Scientist: The site on this N-acetyltransferase domain-containing protein from Hyphomicrobiales mixes greasy side chains with charged ones and loop backbone. How does a nanobody cover the first while satisfying the rest?

The target is: MPDSSNGSKPQRPDLAGIRFIEVTRETRDRFESLFEQPGAPKYCWCMAWRHSSREHIENDEKKRMMMALIDAGTPVGIVAELDGRMVGWCSVAPRETYRRLSKQQDDSETGVWSIVCFYVPRALRWGGLASALLDAAIDHAFTKGARVIEAYPVDEAAPSYRFMGFRDMFVARGFNEVGTAGTRRHVMRLSR

The starting nanobody is: QVQLVESGGGSVQAGGSLRLSCAASGNTDRLIYMGWFRQGPGKEREGVASIIIAYGNTYYTDSVKGRFTISQDNAKNTIYLQMNSLKPEDTAMYFCAGVTIFVRDIFRAEEYDYWGRGTQVTVSS

Computed backbone of the complex, before any changes:
Amino acid sequence: MPDSSNGSKPQRPDLAGIRFIEVTRETRDRFESLFEQPGAPKYCWCMAWRHSSREHIENDEKKRMMMALIDAGTPVGIVAELDGRMVGWCSVAPRETYRRLSKQQDDSETGVWSIVCFYVPRALRWGGLASALLDAAIDHAFTKGARVIEAYPVDEAAPSYRFMGFRDMFVARGFNEVGTAGTRRHVMRLSR
Amino acid sequence: QVQLVESGGGSVQAGGSLRLSCAASGNTDRLIYMGWFRQGPGKEREGVASIIIAYGNTYYTDSVKGRFTISQDNAKNTIYLQMNSLKPEDTAMYFCAGVTIFVRDIFRAEEYDYWGRGTQVTVSS
């Protein structure tokens, strides 16, 4: 099958057996299966930035809300597929789809995409997959028309928000720190 | 680090079978791939079979597909290579290899960091 985008996109890691796939209605069940695995963050379903922090929302309701976003065609992110098995996730989408983030960024700026969540099963950590997900998420966002990619990583020693990634991962990809969020998160940006 | 020790090599007649074992010890929790390579007389080291430790996915080069089976026993940190229908061209030193990162080419020896000393397999006609 010809790859019509081959000549215009940045080089991604060409890892044996790994594909990066957008989460859509067609791939929703594969996304669900990743989060139903033991050790997956079923307590949040990556909904932290998509609802009010003041609301108590049960885990099953968070799942239903995420599935409803996917079914409605709202961008949510990408998964890593290893020969048919979903083995990683990165939430990357237009900043306005993360309601809690868009309220904190009171401006008329357009074309901003956010990277907000990474998940790799424990058995596969330390093998470079989180970094490959970041590269794929950057490519995905720019291919979809992002002007700016914004991320909110923490220092590696931080006790919380580690799912947002670590600052050094983003520095290595050319992101620049432009501020802080809360007490621990670095606000970092990459533009073209 | 990771240490790899092969066993099970030997001599057999064509059409015979052998089973190789590779025991891993040390910091094995981070292994992503383990696999078998071989080097015949006057040849470069080539991939044979590989397995993803966490999920058990297996991969074979065309020359051995259908004849060789890679498998694992995670409780023993051991992989196996069952070699059936052996041919004289399978004669080689067989090496166990391992790596802790995802790689571009699962059958390229340069992608692997940990190696055993090898076990000789000789197949006579």

Colleague: We can only infer that, since every structure and outcome here is computed rather than measured. Numbering runs sequentially along each chain. Every edit is on the nanobody, and each variant is compared with the parent sequence, the best design so far.

Scientist: Take R108→S, at a CDR3 arginine with no steady target contact. Is affinity likely to be gained or lost?

Colleague: Likely lost, by a large margin. The variant has no reliable placement on the target. Contacts don't explain this; perhaps the arginine supports the loop's shape.

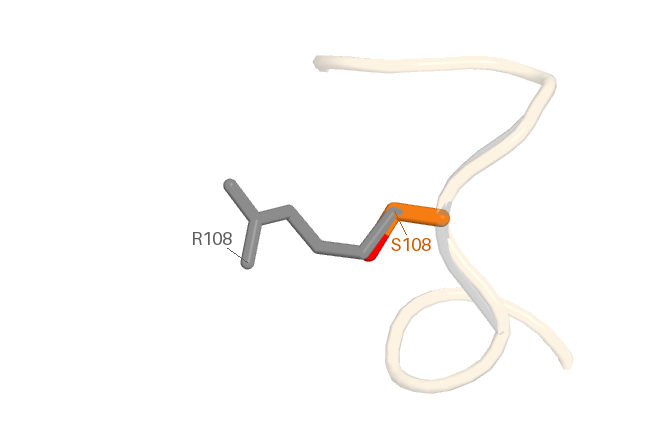
R108→S on the parent's pose, with the old side chain gray, the new one orange, and no target residue (blue in these close-ups) near enough to draw. These views use one predicted model apiece and draw its polar contacts as dashes; some don't hold up in repeat predictions, and the text doesn't count them.

Scientist: A54 in CDR2 grazes target A123 and L124. F102 in CDR3 sits against target L15, I18, L124, G127 and L129, and hydrogen-bonds to G127, backbone to backbone. Do A54→G and F102→Y sacrifice binding strength?

Colleague: Yes, predicted strength falls sharply, and the docking becomes uncertain. A hydroxyl may suit that greasy pocket poorly, though glycine could also loosen CDR2.

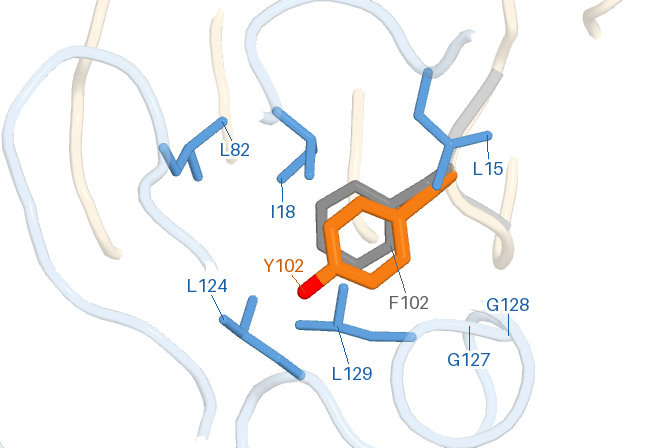
F102→Y on the parent's pose, among target L15, I18, L124, G127 and L129.

Scientist: Y55 in CDR2 rests on target R85, V87 and L124, while I106 in CDR3 brushes target A16. Is binding diminished with Y55→F and I106→Y?

Colleague: No, it is predicted to be enhanced, and this becomes the parent sequence. F55 keeps those partners and adds target L82. Y106 lies against target A16 and hydrogen-bonds to its backbone and to D83, although nanobody I32 eases off target L124. Either the greasier ring or the new hydrogen bonds could be responsible.

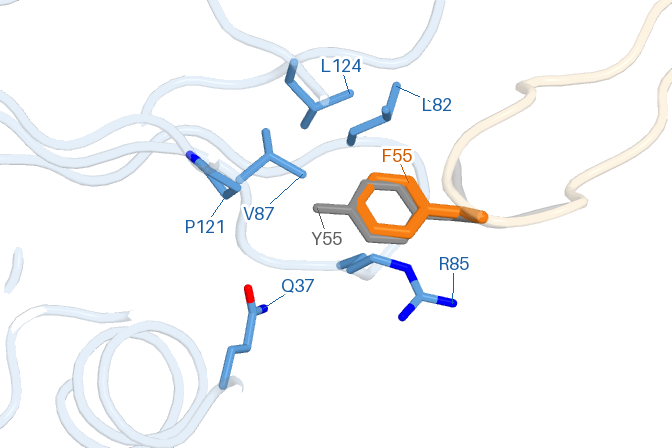
Y55→F beside target L82, R85, V87 and L124.

Scientist: D105 in CDR3 only skims target A16. What's D105→S likely to do to binding?

Colleague: Likely enhance it, so the serine is carried forward. It skims A16 just as lightly, leaving no new contact to explain the gain. Shedding a negative charge near a loop bearing target D14 might help.

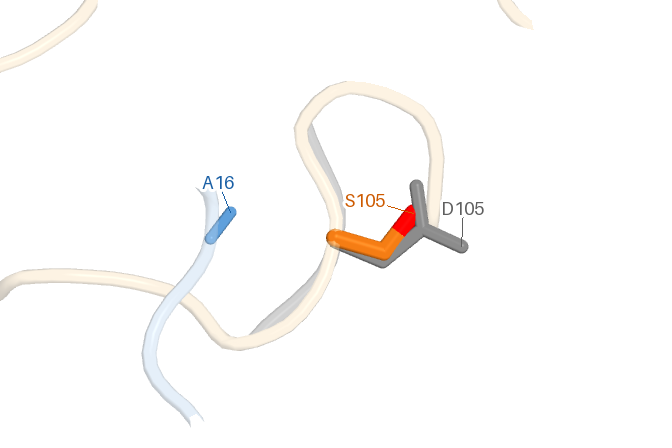
D105→S near target A16, with the old binder laid onto the new pose.

Scientist: Y106 has its hydrogen bonds to target A16 and D83, and D113 in CDR3 has no regular partner. Which way do Y106→V and D113→T shift affinity?

Colleague: Neither; affinity is likely about unchanged, and the parent stays. V106 just grazes target A16, and T113 remains free of the target. The tyrosine's hydrogen bonds look dispensable, unless the threonine compensates.

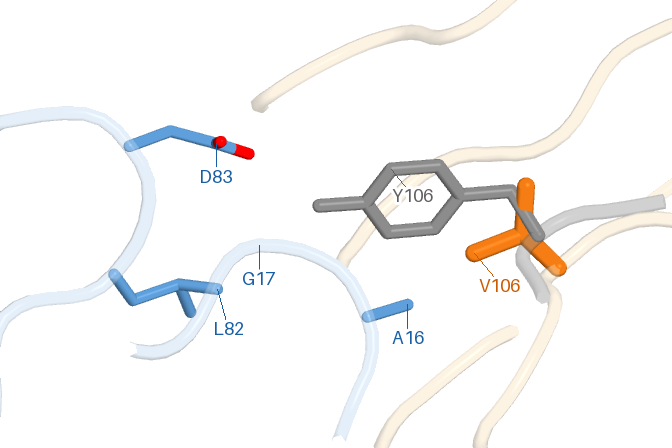
Y106→V near target A16, G17, L82 and D83.

Scientist: Neither E110 nor E111 in CDR3 holds on to the target. Would E110→N with E111→Q gain or lose affinity?

Colleague: Likely lose a great deal. The amides make no steady contact either, yet the nanobody shifts on the target. One or both charges may help organize CDR3.

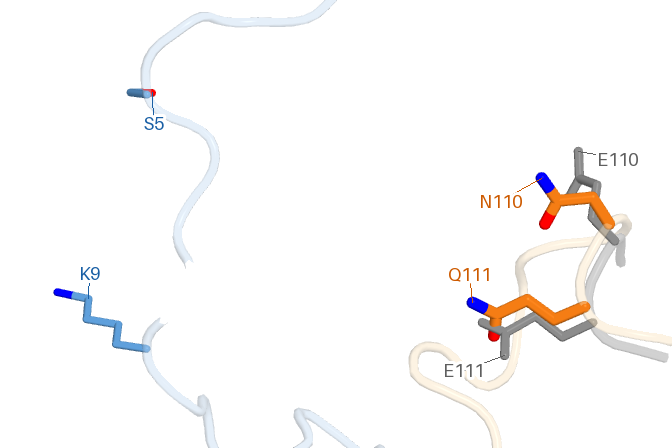
E110→N and E111→Q, with target S5 and K9.

Scientist: T100 in CDR3 lightly touches target W126 and G127, and F102 occupies its pocket. Do T100→I and F102→Y cost binding strength?

Colleague: Yes, heavily, in the prediction, and no dependable complex emerges. Tyrosine at 102 has now accompanied a loss with different partner edits, which casts suspicion on it without clearing the isoleucine.

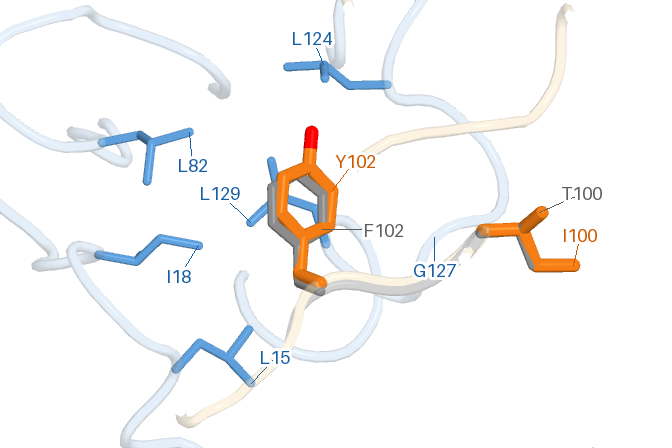
T100→I and F102→Y on the parent's pose, near target L15, I18, L124, G127 and L129.

Scientist: I32 in CDR1 now just brushes target L124 and G127, while Y112 in CDR3 has no lasting contact. Is binding diminished with I32→V and Y112→F?

Colleague: Yes, greatly, as modelled. V32 brushes only G127, and F112 gains nothing. So small a contact change hardly accounts for the drop; the missing methyl or hydroxyl might matter within the nanobody.

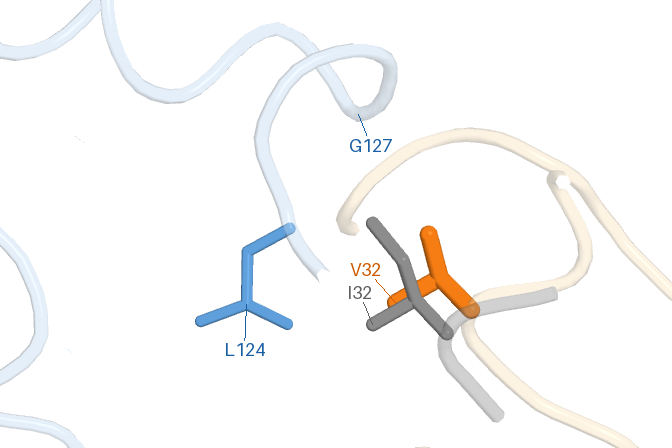
I32→V beside target L124 and G127.

Scientist: F55 covers target R85, V87 and L124, and F102 nestles among the target's leucines and I18. What are F55→A and F102→S likely to do?

Colleague: Likely diminish binding severely. The model cannot settle on a binding position. Removing both rings presumably strips away much of the buried nonpolar surface, though their shares can't be separated.

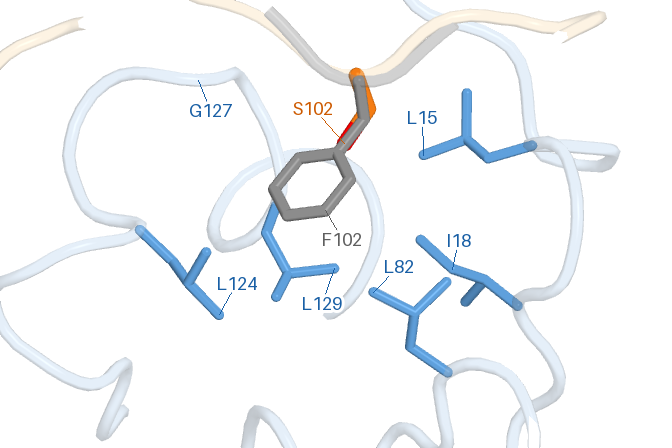
F102→S on the parent's pose, among target L15, I18, L124, G127 and L129.

Scientist: Return to Y106, bonded to target A16 and D83, and Y112, which has no steady partner. Predict the direction for Y106→R with Y112→H.

Colleague: Neither direction; affinity likely holds, and the parent is retained. R106 lies against target A16 and forms a salt bridge with D83, while H112 stays unengaged. One polar link may simply replace another, and the result with valine also suggests that 106 is tolerant.

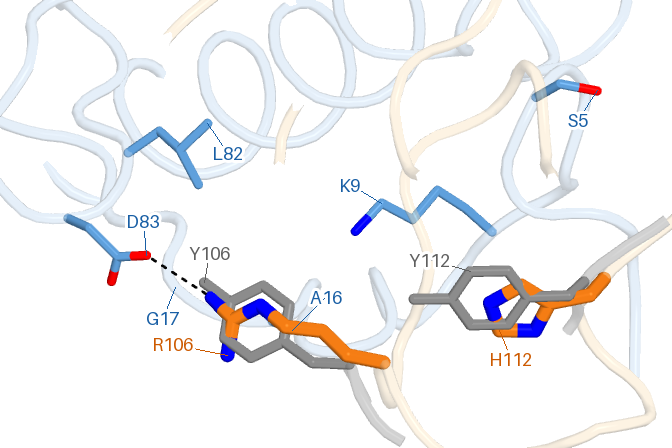
Y106→R and Y112→H, with target A16, G17, L82 and D83 among the residues drawn.

Scientist: I52 in CDR2 leans on target L82, and I101 in CDR3 on target G127. Are I52→L and I101→R likely to gain or lose affinity?

Colleague: Likely gain, and both enter the parent sequence. L52 keeps L82, while R101 only grazes G127. Elsewhere, nanobody I32 regains target L124, nanobody N57 hydrogen-bonds to target D83, and Y106 trades D83 for the backbone of target G17. F55 lets go of target V87. The benefit may come from this general resettling, and neither edit can claim it alone.

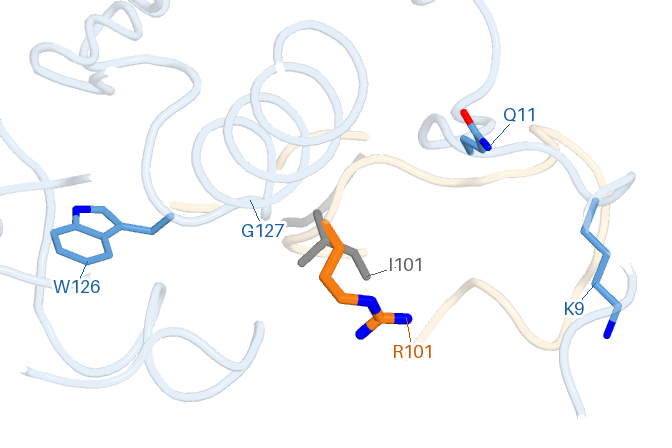
I101→R with target K9, Q11, W126 and G127.

Scientist: Y59 in CDR2 rests against target D83 and hydrogen-bonds to it, and R101 has that light touch on G127. Do Y59→E and R101→K sacrifice strength?

Colleague: Yes, the computed loss is large, with no trustworthy docking. Glutamate beside an aspartate should be repelled, a plausible cause, although the lysine may contribute.

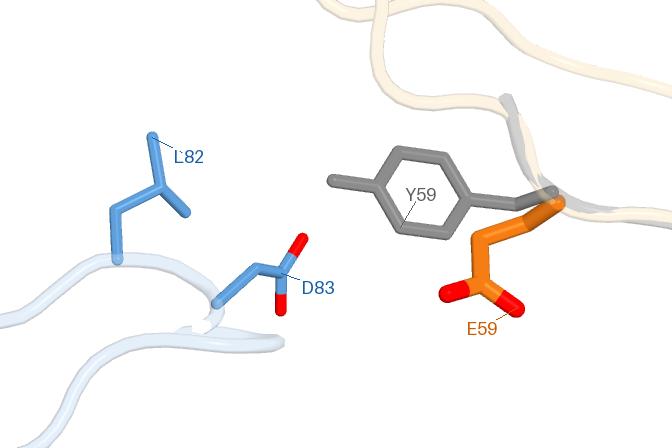
Y59→E on the parent's pose, next to target L82 and D83.

Scientist: F102 is in its nonpolar pocket, and S105 skims target A16. Is binding diminished with F102→R and S105→D?

Colleague: Yes, the prediction is much weaker, and the placement is unresolved. Burying a charge among leucines is probably costly, and aspartate at 105 undoes an earlier gain.

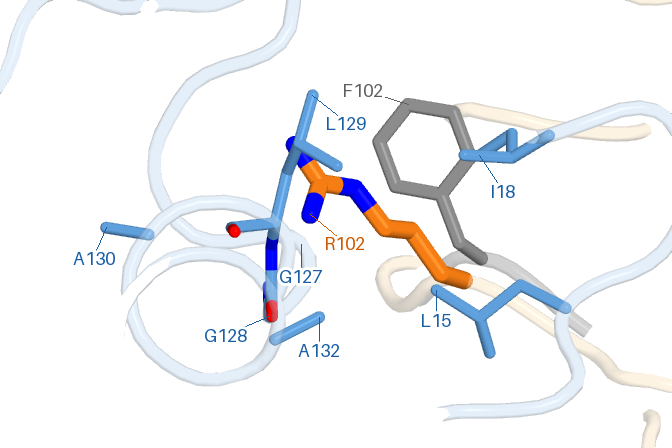
F102→R on the parent's pose, near target L15, I18, G127 and L129.

Scientist: What is Y59→N alone likely to do, given the tyrosine's contact with target D83?

Colleague: Likely very little, so the parent stands. N59 makes no steady target contact, so the ring and its hydrogen bond appear optional. That suggests the earlier glutamate variant suffered from its charge, or from the accompanying lysine, more than from losing tyrosine.

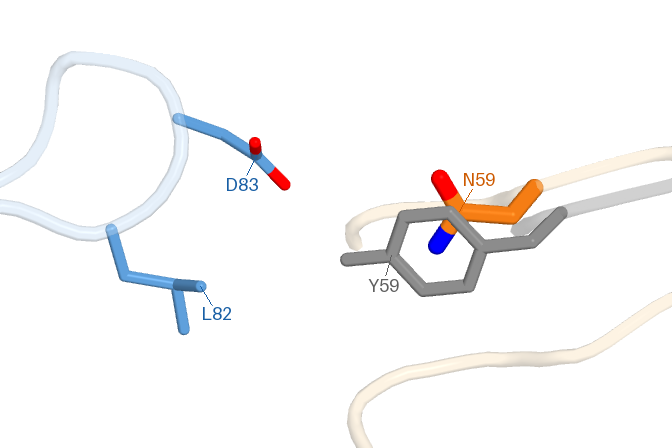
Y59→N near target L82 and D83.

Scientist: R104 in CDR3 brushes target D14, L15 and A16, while F102 has its pocket and its backbone bond to target G127. Which way do F102→Q and R104→Y move affinity?

Colleague: Neither way, as predicted, and the parent is kept. But the nanobody binds differently. Q102 touches target G128 and hydrogen-bonds to its backbone. Y104 lies against target E156, F166 and M169, with a backbone hydrogen bond to M169. This new patch may make up for the lost one, so it doesn't show that the original pocket accepts glutamine.

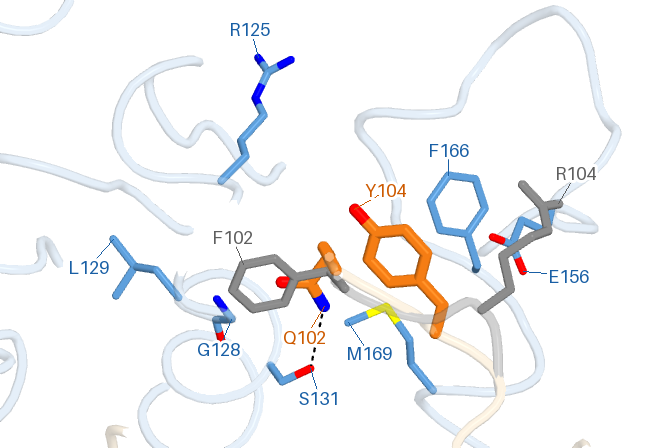
F102→Q and R104→Y with target G128, E156, F166 and M169, the old binder laid onto the new pose.

Scientist: N57 in CDR2 hydrogen-bonds to target D83, and R104 skirts target D14 to A16. Would N57→S with R104→W gain or lose affinity?

Colleague: Likely lose it, and steeply. No convincing arrangement is found. Serine may be too short to reach D83, or tryptophan too bulky beside the target loop.

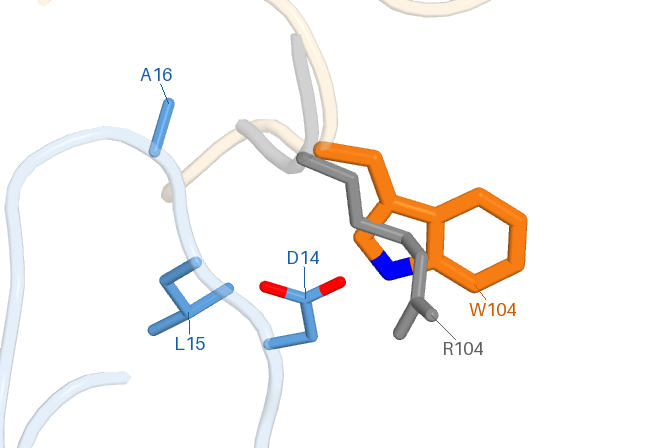
R104→W on the parent's pose, beside target D14, L15 and A16.

Scientist: V103 in CDR3 hydrogen-bonds to target A16, backbone to backbone. Does V103→I sacrifice binding strength?

Colleague: Yes, a large amount is predicted to go. The backbone bond survives, F55 regains target V87, and Y106 swaps target G17 for D83 again, while N57 loses D83. The extra carbon may nudge the loop and undo some of the earlier resettling, though these exchanges don't clearly explain so big a drop.

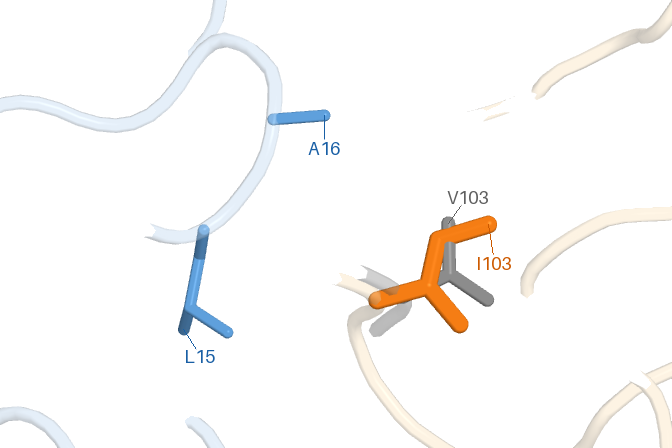
V103→I beside target L15 and A16.

Scientist: Which design comes out best overall?

Colleague: The parent sequence carrying I52→L, Y55→F, I101→R, D105→S and I106→Y. It is predicted to bind far better than the start, with moderate confidence in the modelled interface.

Its sequence is: QVQLVESGGGSVQAGGSLRLSCAASGNTDRLIYMGWFRQGPGKEREGVASILIAFGNTYYTDSVKGRFTISQDNAKNTIYLQMNSLKPEDTAMYFCAGVTRFVRSYFRAEEYDYWGRGTQVTVSS

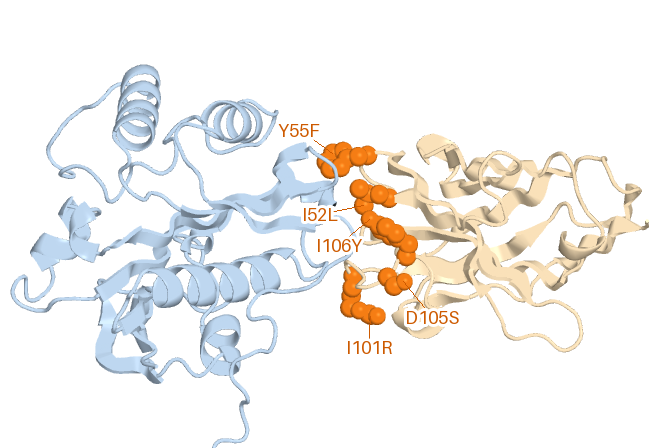
The final complex, with the target pale blue, the nanobody pale orange, and side chains that differ from the start as orange spheres.

Scientist: So what does this target want from a binder?

Colleague: The predictions favor a nonpolar center held by backbone hydrogen bonds. Nanobody F102 fills the pocket of target L15, I18, L124 and L129 and bonds to G127. Every variant replacing it either fares far worse or binds differently, though each carries another edit too. Beside it, V103 bonds to target A16, and valine is preferred to isoleucine.

Around that center, the favored design has nonpolar side chains at 32, 52 and 55 covering target L124, L82 and R85, with R30 against target W126. Target D83 receives hydrogen bonds from N57 and Y59, although 59 also accepts asparagine. Position 106 appears to take tyrosine, valine or arginine, and 105 prefers serine to aspartate.

The predictions argue against polar or charged groups in the central pocket, and probably against an acid facing target D83. They also favor keeping nanobody R108 and the E110 and E111 pair, where edits are costly even without a steady target contact to lose.